# Tuning a nanobody against a cyanobacterial DUF1818 protein

The target was a cyanobacterial protein containing a DUF1818 domain. The nanobody's site covered a helix, a nearby strand and the loop between them.

Target sequence: MKQKVLEGNGWRLGWNPEADNFRGLIAGPDWALELTAAELKDFCRLARQLDSTMNAMTVQLVDEERLSCEQETQIVWLEAEGFPTCYGLRFILLTGRKCEGEWPPDVVPQLISALDQLPFRDL

Starting nanobody: QVQLQESGGGLVQPGSSLRLSCAASGFTFSDYFMAWVRQAPGKGPEWVSSIAGDGSVAIYATSVKGRFSISRDNPSKTLYLQMNSLRPEDSAVYYCARDSGPNEPGGLGYRGQGTQVTVSS

This is the structural model for those sequences.
Amino acid sequence: MKQKVLEGNGWRLGWNPEADNFRGLIAGPDWALELTAAELKDFCRLARQLDSTMNAMTVQLVDEERLSCEQETQIVWLEAEGFPTCYGLRFILLTGRKCEGEWPPDVVPQLISALDQLPFRDL
Amino acid sequence: QVQLQESGGGLVQPGSSLRLSCAASGFTFSDYFMAWVRQAPGKGPEWVSSIAGDGSVAIYATSVKGRFSISRDNPSKTLYLQMNSLRPEDSAVYYCARDSGPNEPGGLGYRGQGTQVTVSS
């Protein structure tokens, strides 16, 4: 499997199956974090879960409401905050490295769509 | 029949806490998002918080995030709202509500009779 980097305005996702330890990359407008495979897999899973939850809230809410939804694993914390159709993401790495980053709402839709393009057999 | 019954309201001072409960029956409780909605006199209903059927995801209106905590106990078919740091603007009738479900029209279709929360200095 070849190394793959996906990017758009304000975000990057990277996967390098040949790296020994830090096979993953997530990046925002002015920051980047190298991730282990486990950390990237947890990020992808939580990001999809939060996006699905935010979309489900469009059905439940009569008026536009600002909301906050967060999820975590033992190693990754992720929060969606804003409106169901226009929300930002905030990431915190819970391991000893203690890193964090965020994506503004105008970045998030492309980032979420790009998750499906990462190689599934390496994640 | 879907039945929802709220309890736990009362008259309290600002800064106090209350825990609301909602007993559910007449449907498979764990299959549905559940919600708390509140309504102050002369105002429309305001969504407060929702929780997924298995309890894995909780969602909050930003006005209550950090102060309120939604939870559920699926074996006892009970929904909860822990309200901390209560403010006068939290005064309302609080309703337990069930999501309409994937095969029904959108929105929160079912609610109980409500429980009154009054926060007064």

All structures and effects on binding here were computed, not measured, and reflect how a structure prediction model judged the interface. Numbering is sequential along each chain and follows no antibody scheme.

At the start, binder Trp47 and Ile59 lay against target Met57 and Leu67, while binder Tyr60 and Thr62 made backbone hydrogen bonds with target Ser68 and Arg66. Each variant was compared with its parent, the best design up to that point.

## 1. Ile59 to Trp

Changing binder Ile59 to Trp weakened predicted binding. This CDR2 isoleucine had bridged the target's helix (Thr53, Met57) and strand (Leu67, Cys69). The variant could not be placed reliably, perhaps because an indole ring was too bulky for that space.

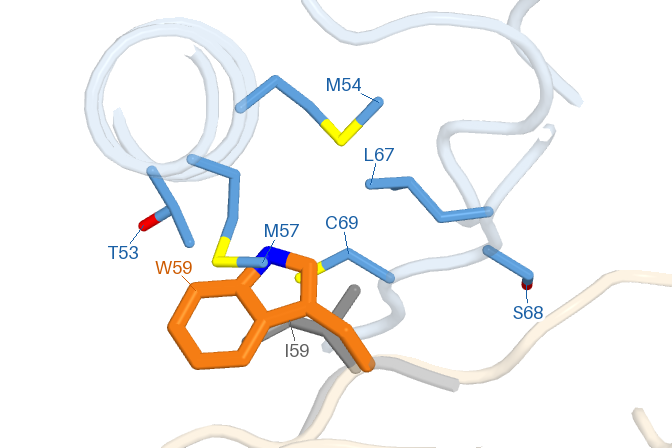
Binder Ile59 (gray) to Trp (orange), with target residues including Thr53, Met57, Leu67 and Cys69 in blue. Dashes in these pictures mark polar contacts in a single prediction; only those that persist from model to model count as bonds in the text.

## 2. Ser50 to Arg

The change of Ser50 to Arg, also in CDR2, underperformed in silico. Serine had rested against target Met57 and hydrogen-bonded to Gln60. Arginine gave no dependable binding geometry, which suggested little room for a long, charged side chain.

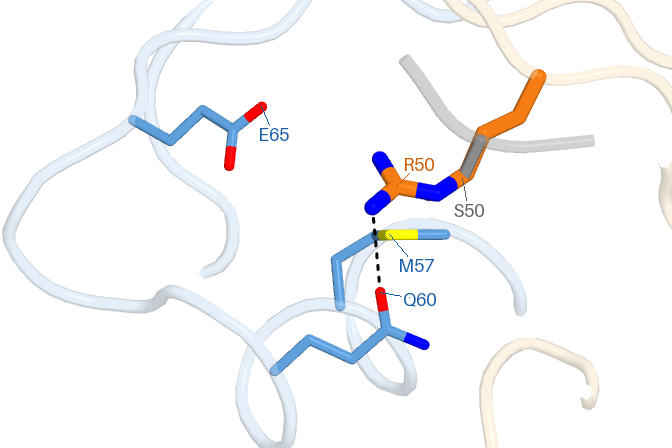
Binder Ser50 to Arg, with target Met57, Gln60 and Glu65.

## 3. Ile59 to Met

Taking binder Ile59 to Met lowered the ranking and left the complex uncertain. Methionine is hydrophobic but flexible and unbranched, so the patch around target Met57 and Cys69 probably needed a particular shape as well as a nonpolar surface.

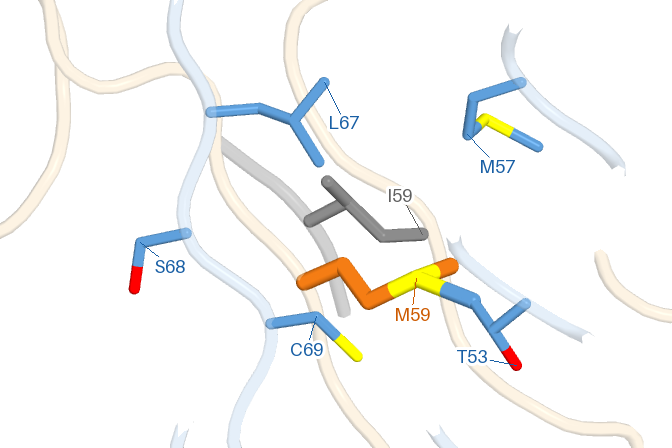
Binder Ile59 to Met, with target Thr53, Met57, Leu67 and Cys69.

## 4. Ser50 to Ile

The predicted effect of binder Ser50 to Ile was negative. No trustworthy pose emerged, but isoleucine has no hydroxyl to bond with target Gln60, and its extra bulk may have crowded Met57.

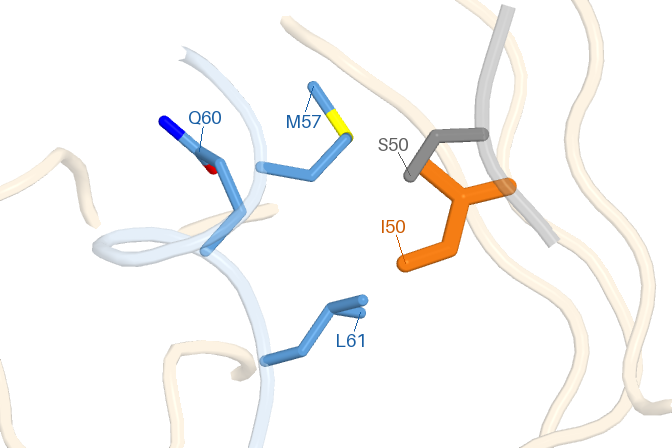
Binder Ser50 to Ile, with target Met57, Gln60 and Leu61.

## 5. Gly53 to Ala and Val57 to Ile

Together, the CDR2 changes Gly53 to Ala and Val57 to Ile made predicted binding much stronger. Ile57 kept valine's contact with target Thr53 and, being one carbon larger, also reached Gln71. Binder position 53 had no persistent target contact before or after, though alanine might have stiffened the loop. Neither change was isolated, so the credit belonged to the pair, and both were carried forward.

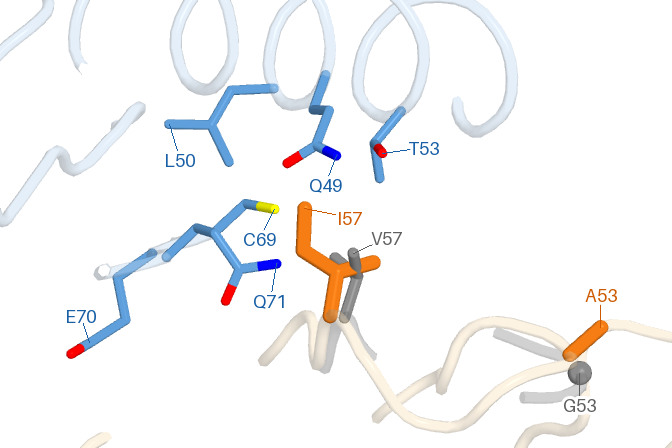
Binder Gly53 to Ala and Val57 to Ile, with target Leu50, Thr53, Cys69 and Gln71.

## 6. Ser50 to Arg

On the new parent, binder Ser50 to Arg ranked far lower. Serine had still engaged target Met57 and Gln60, and arginine again left the docking unresolved. The other CDR2 changes had apparently made no room for it.

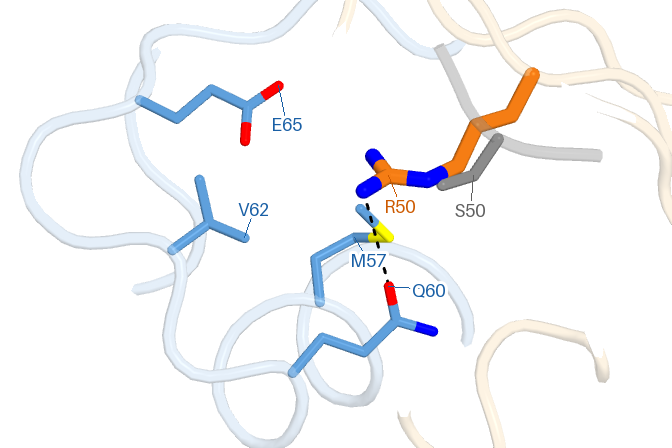
Binder Ser50 to Arg, with target Met57, Gln60, Val62 and Glu65.

## 7. Ile59 to Trp

Binder Ile59 to Trp underperformed this parent badly in silico. Isoleucine had held the same bridge between the target's helix and strand, and the lack of a credible pose with tryptophan again pointed to crowding.

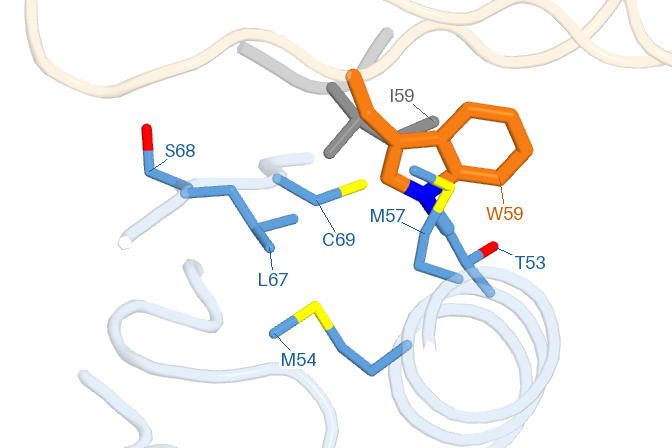
Binder Ile59 to Trp, with target Thr53, Met54, Met57, Leu67 and Cys69.

## 8. Ala58 to Ile

Changing Ala58 to Ile in CDR2 was expected to enhance affinity, and it was kept. Alanine had only grazed target Ser68, Cys69 and Glu70, whereas Ile58 formed a backbone-to-backbone hydrogen bond with Glu70. Beta-branched residues favor extended backbones, so isoleucine may have helped this segment pair with the target strand. The gain came despite binder Ser56 losing a backbone hydrogen bond to target Gln71, and binder Ile57 losing its packing against target Thr53.

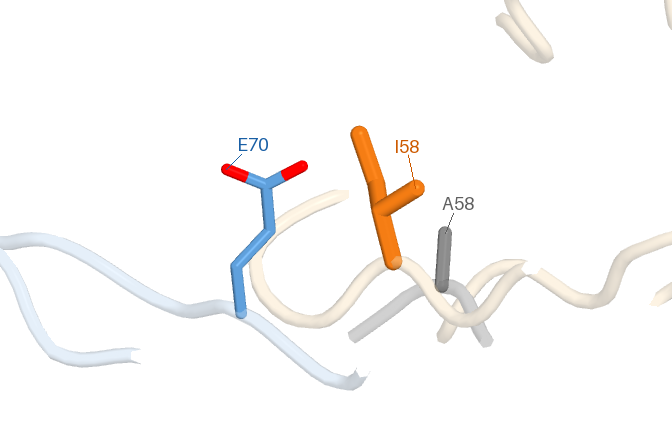
Binder Ala58 to Ile, with target Glu70.

## 9. Ile59 to Arg

Predicted binding was much weaker after binder Ile59 was changed to Arg. The variant had no well-defined placement, plausibly because burying a charge beside target Met57, Leu67 and Cys69 was costly.

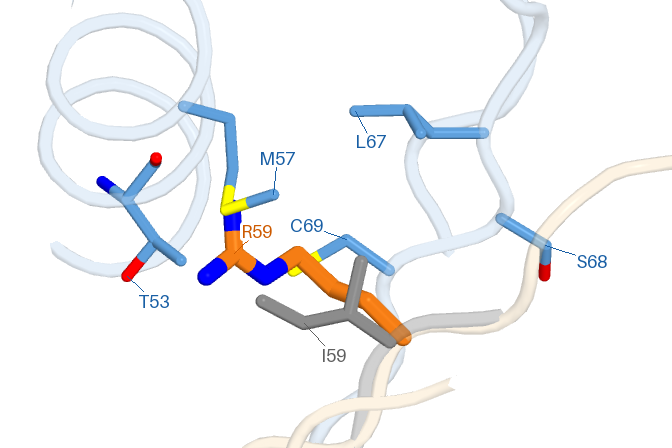
Binder Ile59 to Arg, laid onto the parent's pose, with target Thr53, Met57, Leu67 and Cys69.

## 10. Pro105 to Ile

In CDR3, Pro105 to Ile outperformed the parent in silico. Proline had made no lasting contact, while isoleucine settled against Ala56, Met57 and Gln60 on the target helix. Covering more of this partly nonpolar surface was the likely benefit, although removing proline may also have freed the loop. This variant became the parent.

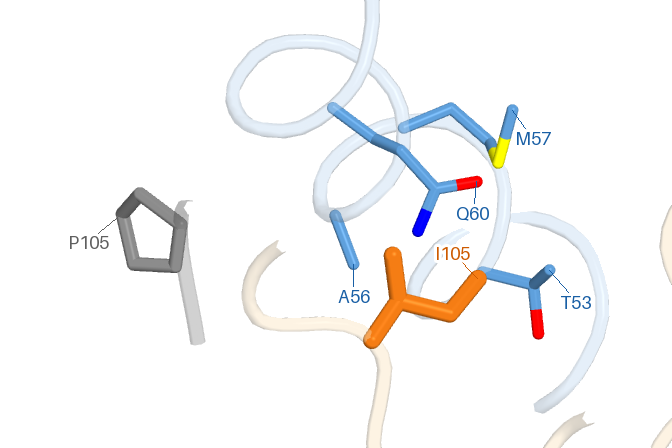
Binder Pro105 to Ile, with the old binder laid onto the new pose beside target Thr53, Ala56, Met57 and Gln60.

## 11. Ile57 to Val and Ile59 to Trp

Combining binder Ile57 to Val with Ile59 to Trp had a strongly negative predicted effect. In the parent, Ile57 had leaned on target Gln71, and Ile59 had spanned helix and strand. The new contacts could not be read with confidence. Earlier variants made tryptophan the main suspect, but this one did not separate the changes.

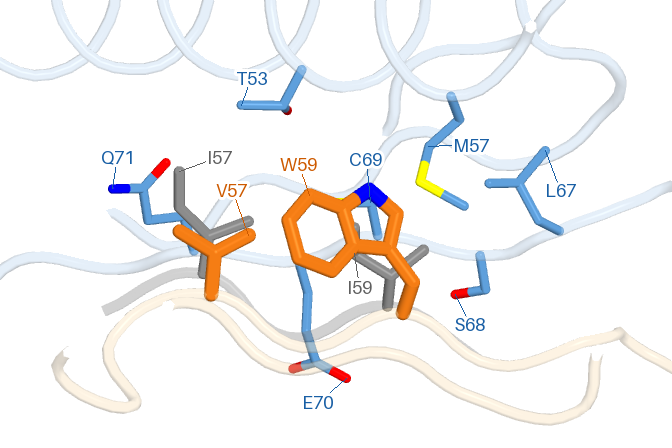
Binder Ile57 to Val and Ile59 to Trp, with target Thr53, Met57, Leu67, Cys69 and Gln71.

## 12. Ser56 to Leu

Changing Ser56 to Leu in CDR2 left the ranking about level, and the parent stayed. Both residues only skimmed target Glu70, Gln71 and Glu72, so the added hydrophobic surface seemed to have little to rest against.

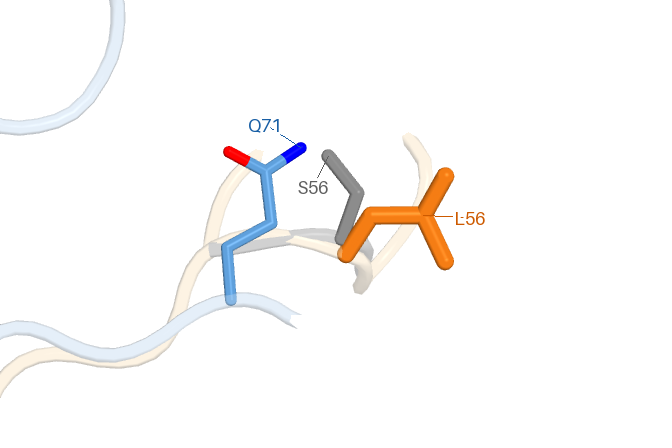
Binder Ser56 to Leu, with target Gln71.

## 13. Ile59 to Trp

On its own, binder Ile59 to Trp was expected to reduce affinity sharply. Isoleucine's contacts around target Met57 and Cys69 again gave way to an uncertain complex. Tryptophan was therefore enough for a large drop on this parent, even with binder Ile57 intact.

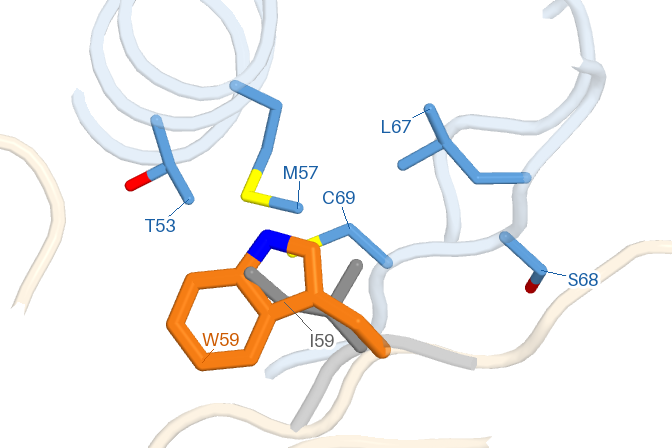
Binder Ile59 to Trp, with target Thr53, Met57, Leu67 and Cys69.

## 14. Ser56 to Tyr and Ile59 to Ala

The variant with binder Ser56 to Tyr and Ile59 to Ala ranked far lower. Tyrosine, like serine, merely brushed target Glu70 to Glu72. Alanine still met target Cys69 but fell short of Thr53, Met57 and Leu67. That lost packing was the likelier cause, though the changes came together.

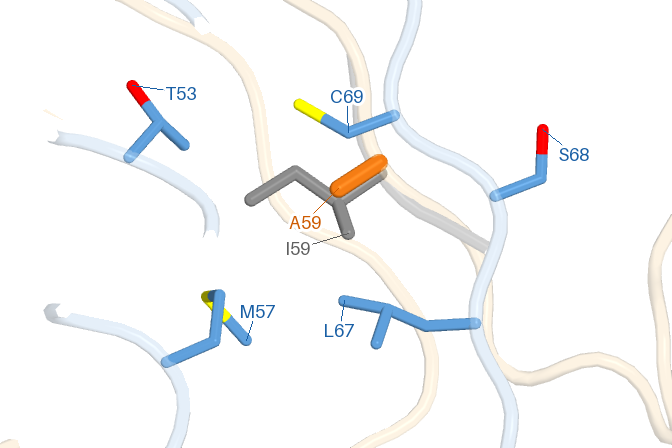
Binder Ile59 to Ala, with target Thr53, Met57, Leu67 and Cys69.

## 15. Ser56 to Tyr and Ile59 to Leu

Predicted binding was essentially unchanged by binder Ser56 to Tyr plus Ile59 to Leu, and neither was kept. Tyr56 stayed peripheral. Leu59 retained target Thr53, Met57 and Cys69 but not Leu67, and binder Lys65 lost its hydrogen bond to target Ser68. This variant differed from the previous one only at position 59, so leucine served far better there than alanine, presumably by filling the space.

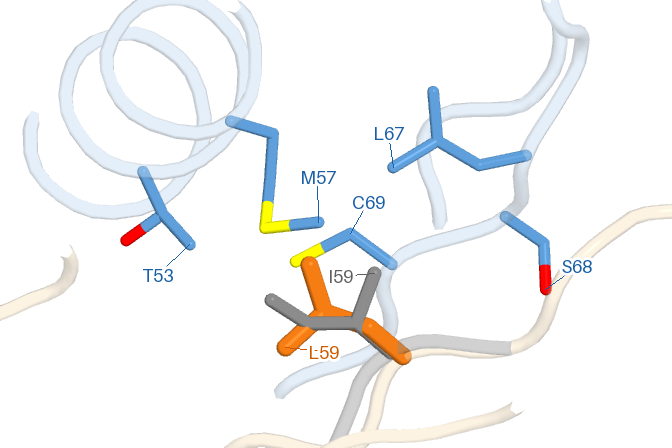
Binder Ile59 to Leu, with target Thr53, Met57, Leu67 and Cys69.

## 16. Gly107 to His

The predicted effect of Gly107 to His in CDR3 was neutral, so glycine remained. Its backbone had bonded to target Val59 in the starting design, but in this parent it only glanced off Gln60. Histidine made similarly faint contact with target Val59.

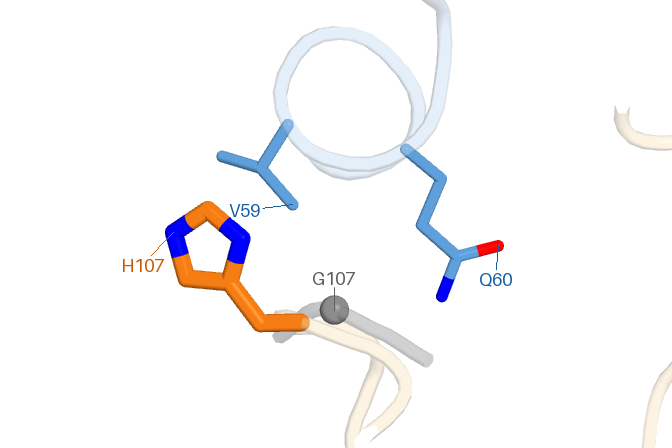
Binder Gly107 to His, with target Val59 and Gln60.

## 17. Ile57 to Thr

Binder Ile57 to Thr ranked lower and was dropped. Threonine replaced isoleucine's packing against target Gln71 with a hydrogen bond to the same residue. Such a bond competes with water, and it probably did not repay the lost nonpolar contact.

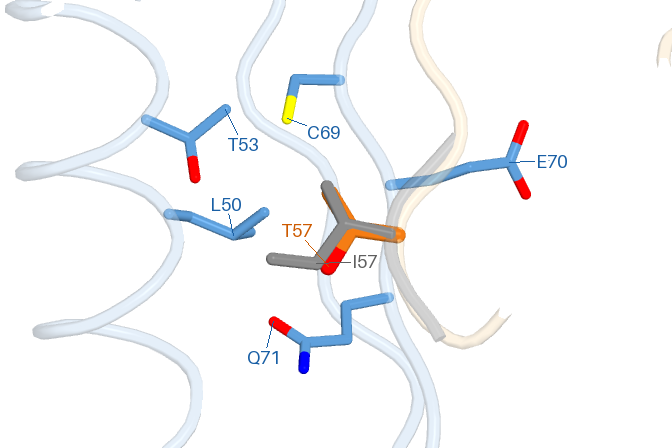
Binder Ile57 to Thr, with target Leu50, Thr53, Cys69, Glu70 and Gln71.

## The best design

Variant 10 was the best overall, carrying Gly53 to Ala, Val57 to Ile, Ala58 to Ile and Pro105 to Ile. It ranked far higher than the start, and its interface was predicted with confidence.

Final nanobody: QVQLQESGGGLVQPGSSLRLSCAASGFTFSDYFMAWVRQAPGKGPEWVSSIAADGSIIIYATSVKGRFSISRDNPSKTLYLQMNSLRPEDSAVYYCARDSGPNEIGGLGYRGQGTQVTVSS

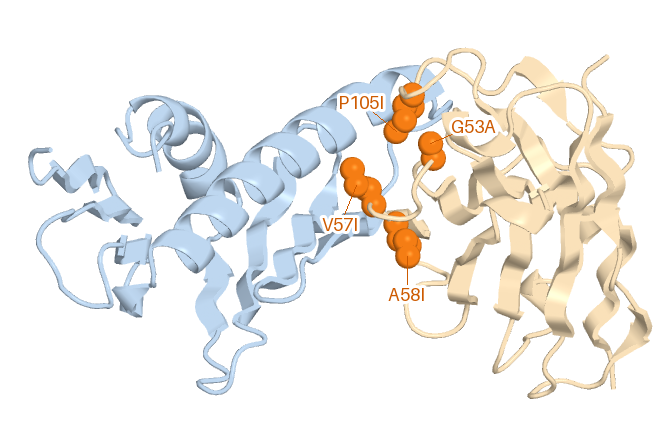
The final complex, with the target pale blue, the binder pale orange and side chains that differ from the start as orange spheres.

## What this target wants from a binder

The predictions favored medium-sized, branched hydrophobic side chains. Binder position 59 suited isoleucine between the target's helix and strand, with leucine tolerated alongside Tyr56. Isoleucine also beat proline at 105, against the target helix, and threonine at 57, against target Gln71.

The favored design also paired backbones, joining binder Ile58, Tyr60 and Thr62 to target Glu70, Ser68 and Arg66. Binder Trp47 covered target Met57, Leu61 and Leu67, binder Lys65 formed salt bridges with target Glu70 and Glu79, and binder Asp99 and Leu108 met target Gln60. Of these binder positions, only 58 was varied, with isoleucine preferred to alanine.

Larger residues at the binder's peripheral positions 56 and 107 brought no evident gain. The predictions favored keeping the small, polar Ser50 over Arg or Ile, and avoiding bulky Trp, charged Arg, flexible Met and undersized Ala at 59.